# Interface edits in an antibody Fv against 4-carboxymethyl-4-methylbutenolide mutase

The target was 4-carboxymethyl-4-methylbutenolide mutase from *Pseudomonas reinekei*.

Target sequence: MIRILYLLVKPESMSHEQFRKECVVHFQMSAGMPGLHKYEVRLVAGNPTDTHVPYLDVGRIDAIGECWFASEEQYQVYMESDIRKAWFEHGKYFIGQLKPFVTEELV

Starting heavy (HC) and light (LC) chains, each numbered sequentially: VH: QVQLVQSGAEVKKPGSSVKVSCKASGGTYSIYFVHWVRQAPGQGLEWMGEILPNFGTTDYNQRFKGRVTITADESTSTAYMELSSLRSEDTAVYYCARKVFSPLRHRKVIWGQGTLVTVSS VL: DIVMTQTPLSLSVTPGQPASISCRSSQSLLFIFDDNELHWYLQKPGQSPQLLIYEASNRYSGVPDRFSGSGSGTDFTLKISRVEAEDVGVYYCMQDLQHPYTFGQGTKLEIK

In silico complex, binder last:
């Protein structure tokens, strides 16, 4: 299973309320996405209680997304699909900054 | 082949509203965006806003916020742009454009013929 | 807003000669997978705009191969290797990286 994690920062011009609504739309658009096994998105609700954080250079993150792909072949089907291109077009609207990570399951 | 047909030219008085329609000749099951772009006489192109009809989400150029409303009726394959509180500066040709993503793996951008709106007292 | 600046604002070209139009954005137009969200349109007299080049360098369907696009980030160029009479009109660059989408001022191409 290939898993890609996404950190999302909303556009400065977009309210948190509108960003939340667009995250829901983005999730709804993922239904039946070719090659995609699963999609999740979670809003960042805040930090844990006021504790020292060793990652002081990490700026505001507004949401965390994750995509699952059953195989490299399914990832290629997804990457080549026109539906995925339309999905990314919606992403350009409501995502101000995006950072993807390919992850490896350790445990 | 999809075509976009817009409503006819209009002459309006300052302070009134105009609603321009944009009808697609073909249906689609794929995700698409409808954009509105205007062009004042002898001037360049200005993006006004967009709608994602399947999900009802819209966004507007802040220059028009409060005066522009974009809607869609999926049952008739028609998008609408309404501009209120018209001023003489709103005299322009108004275009709809449809960005479509298809299984043929290339972008399609289809423009309506344009609708002239004249605002004069 | 991303400001798009075209130069020159007008061109007068002898048929068969090359033409070149520059477009500069106020910020990088690179998106996911290094795609440039920069497109070129032609508006012929009395017509709606038509797409020529998408994502900086890809010719749209039916566009002759004498049209080419290049550039990345903030600096982009549209070239016509041999101008023909049918190429007359106004050329616009446009970005769709972020709202509001913005166009360059346009470059009017005329035949000398």
């Amino acid at each position: 299973m290939i898993r890609i994690l996404y950190l999302l920062v909303k556009p400065e011009s977009m309210s948190h309320e509108q960003f939340r609504k667009e995250c829901v739309v983005h999730f709804q658009m993922s239904a039946g996405m070719p090659g995609l096994h699963k999609y999740e998105v979670r809003l960042v609700a805040g930090n844990p209680t006021d504790t020292h954080v060793p990652y002081l250079d990490v700026g505001r993150i507004d949401a965390i997304g994750e995509c699952w792909f059953a195989s490299e072949e399914q990832y290629q089907v997804y990457m080549e699909s026109d539906i995925r291109k339309a999905w990314f077009e919606h992403g350009k609207y409501f995502i101000g900054q995006l950072k993807p990570f390919v992850t490896e399951e350790l445990v | 082949q999809v075509q976009l047909v817009q409503s006819g030219a209009e002459v309006k008085k300052p302070g009134s509203s105009v609603k321009v329609s944009c009808k697609a000749s073909g249906g689609t099951y794929s995700i698409y965006f409808v954009h509105w772009v205007r062009q004042a006489p002898g001037q360049g192109l200005e993006w006004m806003g967009e709608i994602l009809p399947n999900f009802g989400t819209t966004d507007y150029n802040q220059r028009f916020k409060g005066r522009v409303t974009i809607t869609a009726d999926e049952s008739t394959s028609t998008a609408y742009m309404e501009l209120s509180s018209l001023r003489s500066e709103d005299t322009a040709v108004y275009y709809c454009a449809r960005k479509v993503f298809s299984p043929l793996r290339h972008r399609k951008v289809i423009w309506g013929q344009g609708t002239l709106v004249t605002v004069s007292s | 807003d991303i400001v798009m600046t075209q130069t020159p604002l007008s061109l007068s070209v002898t048929p068969g000669q090359p033409a070149s139009i520059s477009c500069r954005s106020s910020q990088s137009l690179l998106f996911i997978f290094d795609d440039n969200e920069l497109h070129w349109y032609l508006q012929k007299p009395g017509q709606s705009p038509q797409l020529l080049i998408y994502e900086a360098s890809n010719r749209y369907s039916g566009v002759p191969d004498r049209f080419s696009g290049s550039g990345s980030g903030t600096d982009f160029t549209l070239k016509i290797s041999r101008v023909e009479a049918e190429d007359v009109g106004v050329y616009y660059c446009m970005q769709d990286l972020q709202h509001p989408y913005t166009f360059g001022q346009g470059t009017k191409l005329e035949i000398k």

All structures and binding effects were computed rather than measured, and may be mistaken.

## Design 1

HC Asn54Ser, HC Asp59Met and LC Ile32Tyr were applied to the starting Fv, which had no reliable pose from which to read contacts. This variant was a stronger predicted binder and became the reference. HC Met59 lay against target Tyr93, LC Tyr32 met target Leu98 and Pro100, and HC Ser54 made no lasting contact. The new hydrophobic packing may have settled the pose.

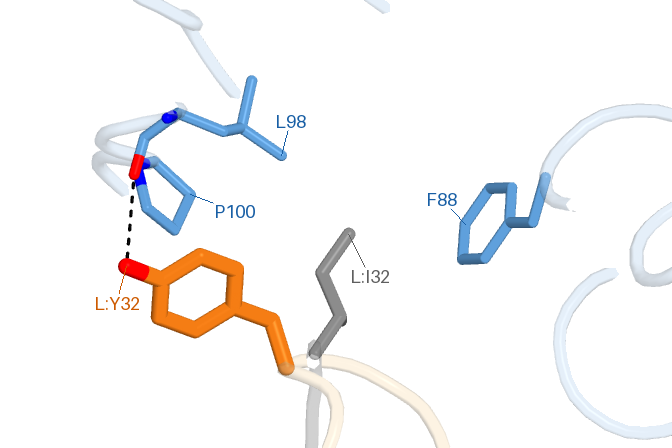
LC Ile32Tyr, with the old side chain gray, the new one orange, and target Phe88, Leu98 and Pro100 blue. These views use one predicted model apiece and draw its polar contacts as dashes; only those that persist from model to model count as bonds in the text.

## Design 2

HC Pro103Asp replaced a CDR-H3 proline that rested on target Ile83. The variant lost much of its predicted affinity and was discarded. It could no longer be placed with confidence, possibly because aspartate loosened the loop and brought charge to a hydrophobic contact.

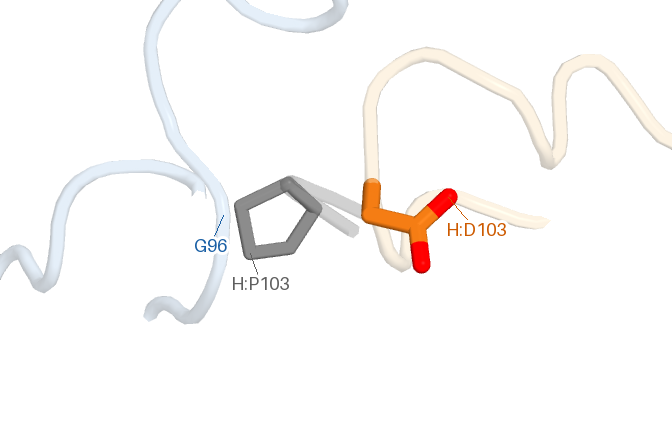
HC Pro103Asp and target Gly96, with the old binder superposed on the new pose.

## Design 3

This design combined HC Phe33Trp, Lys99Arg and Arg107Trp. HC Phe33 had touched target Ala86, Glu89 and His90, while HC Lys99 and Arg107 had formed salt bridges with target Glu89 and Asp82, respectively. Our model suggested that the edits severely hindered recognition, so the reference stood. No dependable pose remained. The bulkier side chains may have crowded the target helix, though their effects were not separable.

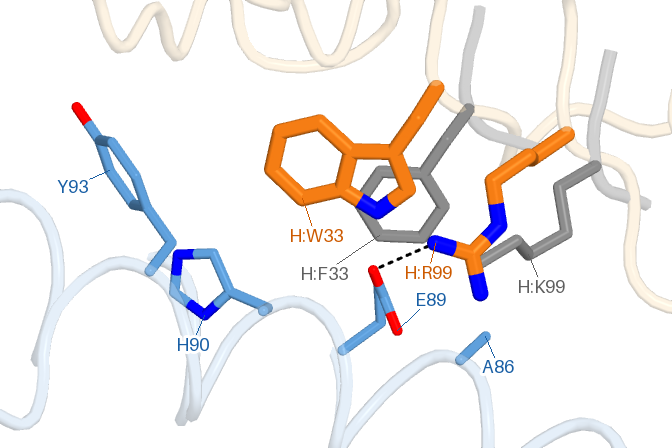
HC Phe33Trp and Lys99Arg with target Ala86, Glu89, His90 and Tyr93.

## Design 4

HC Phe33Tyr added a hydroxyl to the ring lying on target Ala86, Glu89 and His90, and LC Asp35Glu lengthened a CDR-L1 residue with no stable partner. The variant gained predicted affinity and became the reference. HC Tyr33 hydrogen-bonded to the backbone of target Ala86 and His90. LC Glu35 formed a salt bridge with target Arg84, against which LC Phe33 now packed. Both small extensions apparently brought polar partners within reach.

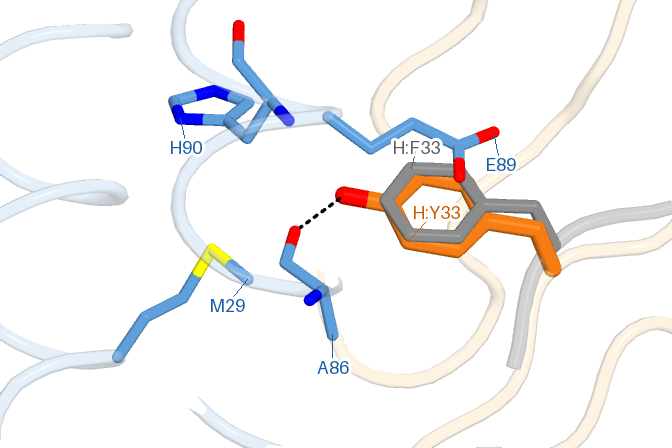
HC Phe33Tyr with target Met29, Ala86, Glu89 and His90.

## Design 5

HC Met59Asp altered a contact with target Tyr93, and HC Phe101Tyr altered a CDR-H3 ring covering target Asp82, Lys85 and Ala86. The variant was a weaker predicted binder than the reference and was dropped. Both positions kept their partners. Elsewhere some contacts formed, but HC Thr57 lost its hydrogen bond to target Glu22, and packing on target Ala86 and Phe88 diminished. These indirect losses may have outweighed the gains.

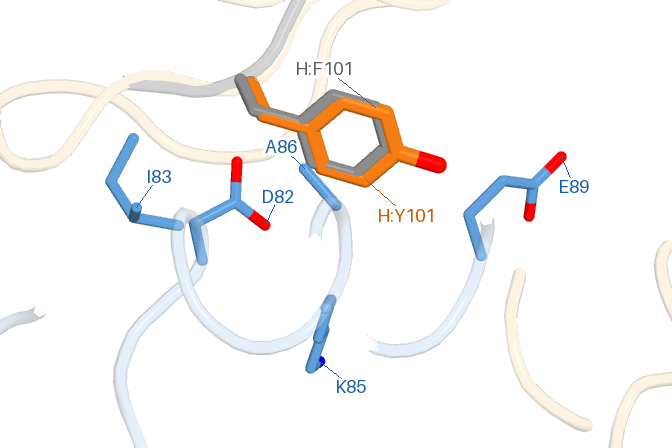
HC Phe101Tyr with target Asp82, Ile83, Lys85, Ala86 and Glu89.

## Design 6

HC Phe101Lys replaced the same ring, and LC Tyr101Trp enlarged a CDR-L3 residue that grazed target Glu89 and Lys92. Predicted affinity fell sharply, and neither edit was kept. The pose became uncertain. Exchanging aromatic packing for a positive charge near target Lys85 was a plausible cause, although the tryptophan could also have contributed.

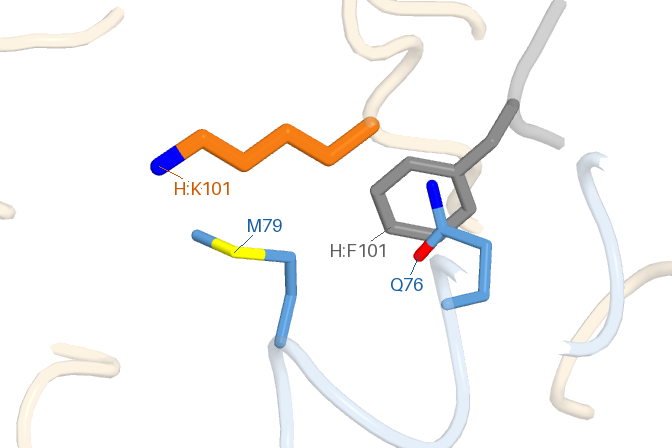
HC Phe101Lys and target Gln76 and Met79, with the old binder superposed on the new pose.

## Design 7

HC Phe55Tyr modified a CDR-H2 ring touching target Val25, Gln28 and Met29. HC Arg107Tyr removed a charge that paired with target Asp82 but also lay near target Lys85. Our model suggested that the pair enhanced recognition, and this design became the reference. HC Tyr55 still met target Val25 and Met29, while HC Tyr107 packed against target Asp82 and hydrogen-bonded to it through its own backbone. Relief of repulsion from target Lys85 may have helped.

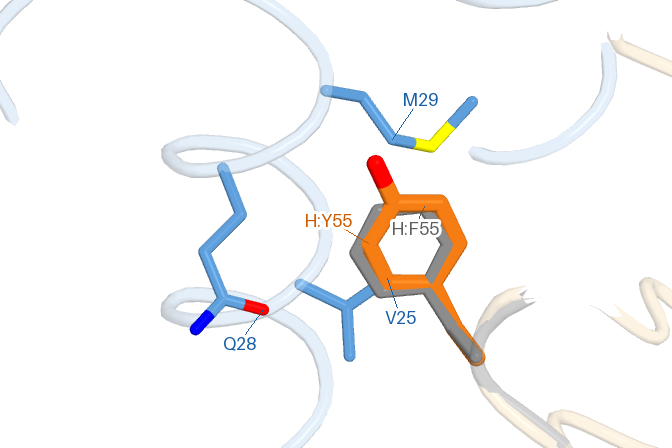
HC Phe55Tyr with target Val25, Gln28 and Met29.

## Design 8

HC Tyr33Asn removed the ring that hydrogen-bonded to target Ala86 and His90, and HC Arg105His shortened a residue bonded to the backbone of target Glu80. The variant was a far weaker predicted binder and was rejected. No reliable pose emerged, perhaps because the shorter residues could not reach those backbone groups or replace the ring's packing.

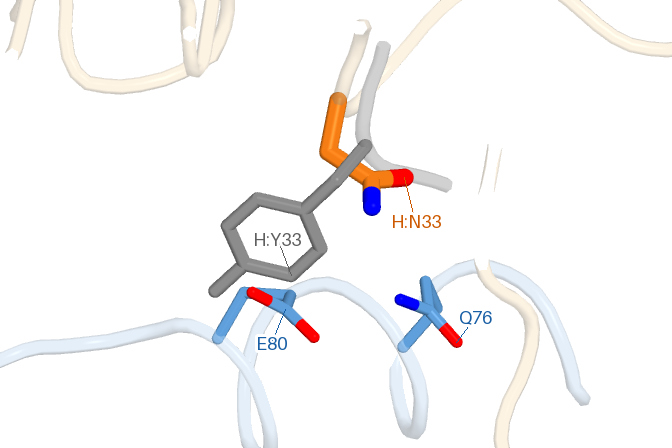
HC Tyr33Asn and target Gln76 and Glu80, with the old binder superposed on the new pose.

## Design 9

HC Leu104Glu changed a CDR-H3 residue that brushed target Asp82, and LC Glu35Asp shortened the salt-bridge partner of target Arg84. The variant lost a great deal of predicted affinity, leaving the reference in place. That bridge disappeared, as did hydrogen bonds from HC His35 and Thr57 to target Glu89 and Glu22. Aspartate was probably too short to reach, and HC Glu104 may have been repelled by target Asp82.

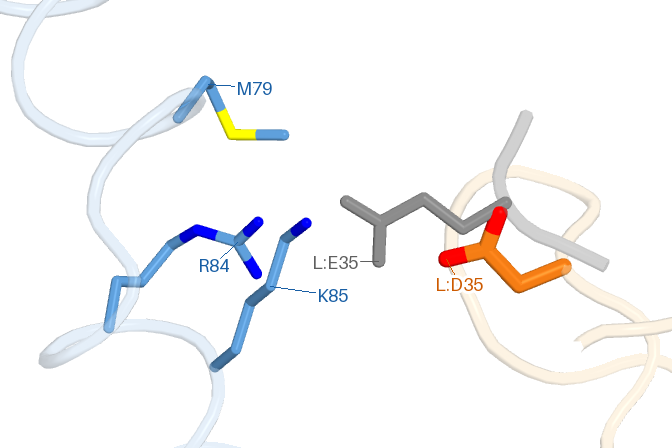
LC Glu35Asp with target Met79, Arg84 and Lys85.

## Design 10

HC Phe101Tyr and Tyr107Arg changed two rings contacting target Asp82, while LC Leu97Ala trimmed a residue that skimmed target Lys92. Our model suggested that the edits hindered recognition, and they were set aside. HC Tyr101 gained a hydrogen bond to target Glu89, and HC Arg105 a salt bridge with target Glu80. However, HC Arg107 sat near target Lys85 without bridging to Asp82, and LC Asp96 lost its salt bridge with target Lys92. These electrostatic costs may have dominated.

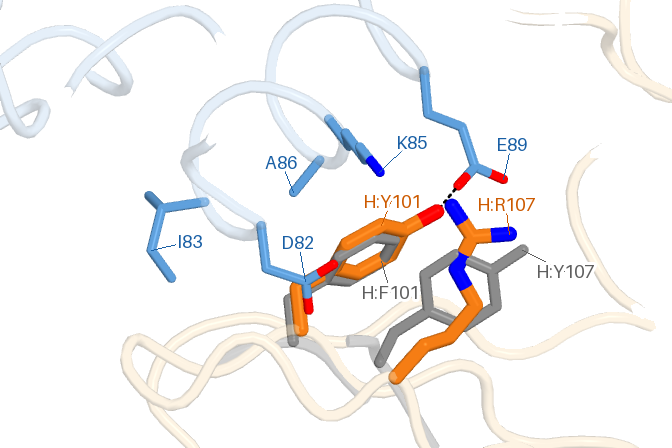
HC Phe101Tyr and Tyr107Arg with target Asp82, Ile83, Lys85, Ala86 and Glu89.

## Design 11

HC Leu104Arg replaced the leucine in marginal contact with target Asp82. The variant was a slightly stronger predicted binder and became the reference. The arginine had no persistent partner, so direct contacts did not explain the small gain.

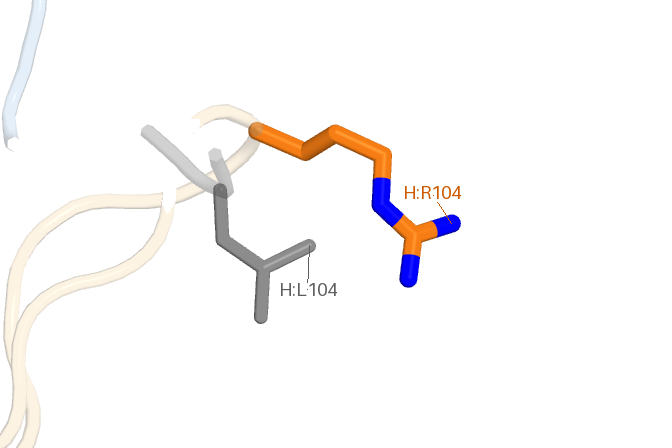
HC Leu104Arg, with no target residue near enough to draw.

## Design 12

HC His35Asn replaced a CDR-H1 residue hydrogen-bonded to target Glu89. The variant roughly kept its predicted affinity and was not adopted. That bond vanished, along with some contacts to target Asp82, Ile83 and Ala86. HC Tyr33 and Glu50 newly engaged target Tyr93, which may have compensated.

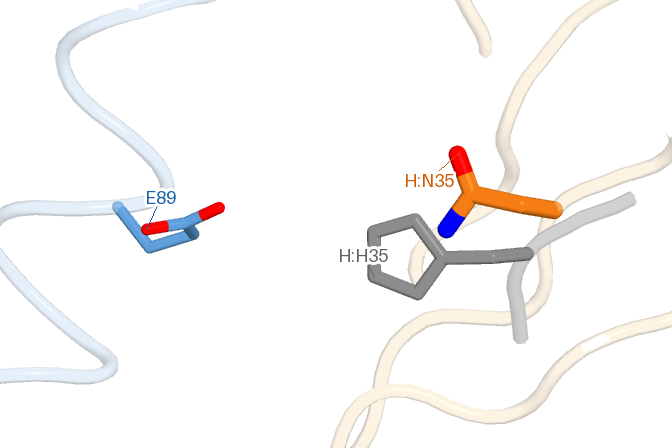
HC His35Asn with target Glu89.

## Design 13

HC Thr58Ser and LC His99Phe changed two neighbors of target Tyr93, the first bonded to it through the binder's backbone and the second packed against it. Our model suggested that the edits enhanced recognition, and the design became the reference. LC Phe99 covered both target Lys92 and Tyr93, and HC Tyr33 and Glu50 also engaged that tyrosine. Fuller enclosure of its ring probably outweighed the hydrogen bonds lost at HC Ser58 and His35.

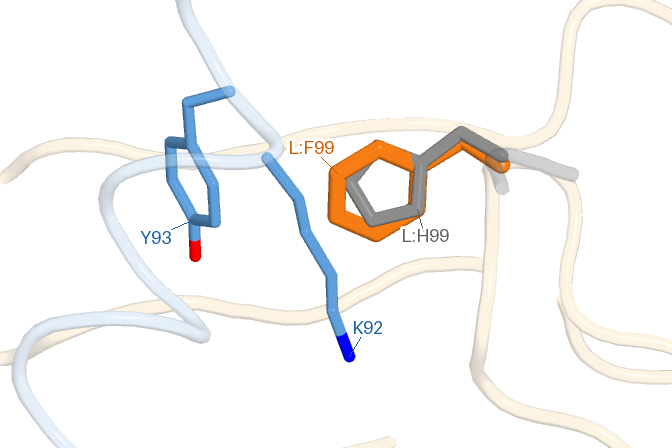
LC His99Phe with target Lys92 and Tyr93.

## Design 14

HC Tyr107Lys replaced the ring on target Asp82, and LC Glu35Leu removed the charge paired with target Arg84. The variant was a weaker predicted binder than the reference and was not retained. Neither new residue held a steady contact, and a new hydrogen bond from HC His106 to target Lys85 apparently did not make up for the losses.

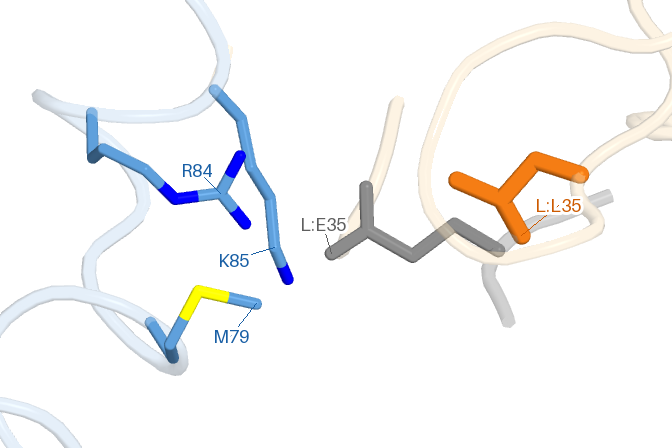
LC Glu35Leu with target Met79, Arg84 and Lys85.

## Final design and target preferences

Design 13 was the best overall, with a confident modelled interface and far better predicted binding than the start. It carried HC Phe33Tyr, Asn54Ser, Phe55Tyr, Thr58Ser, Asp59Met, Leu104Arg and Arg107Tyr, together with LC Ile32Tyr, Asp35Glu and His99Phe.

Final sequence: VH: QVQLVQSGAEVKKPGSSVKVSCKASGGTYSIYYVHWVRQAPGQGLEWMGEILPSYGTSMYNQRFKGRVTITADESTSTAYMELSSLRSEDTAVYYCARKVFSPRRHYKVIWGQGTLVTVSS VL: DIVMTQTPLSLSVTPGQPASISCRSSQSLLFYFDENELHWYLQKPGQSPQLLIYEASNRYSGVPDRFSGSGSGTDFTLKISRVEAEDVGVYYCMQDLQFPYTFGQGTKLEIK

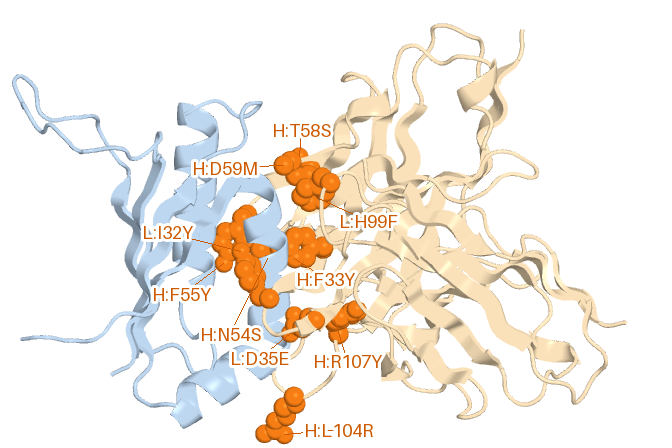
The final complex, with the target pale blue, the binder pale orange and side chains that differ from the start as orange spheres.

The predictions favored aromatic packing along the target helix from Asp82 to Tyr93. HC Tyr33 supplied both a ring and hydrogen bonds to the target backbone, HC Phe101 and Tyr107 covered target Asp82, and LC Phe31, Tyr32 and Phe33 gathered around target Phe88. Hydrophobic HC Met59 and LC Phe99 met target Tyr93, while HC Leu52 and Tyr55 met target Met29. Complementary charges completed the interface: HC Lys99 paired with target Glu89, and LC Glu35, Glu37 and Glu55 with target Arg84, Lys92 and Lys85, respectively.

The predictions disfavored aspartate in place of HC Pro103. With less certainty, because the edits came in combination, they also argued against tryptophan or asparagine at HC 33, tyrosine or lysine at HC 101, glutamate at HC 104, a positive charge at HC 107, and shortening or neutralizing LC Glu35.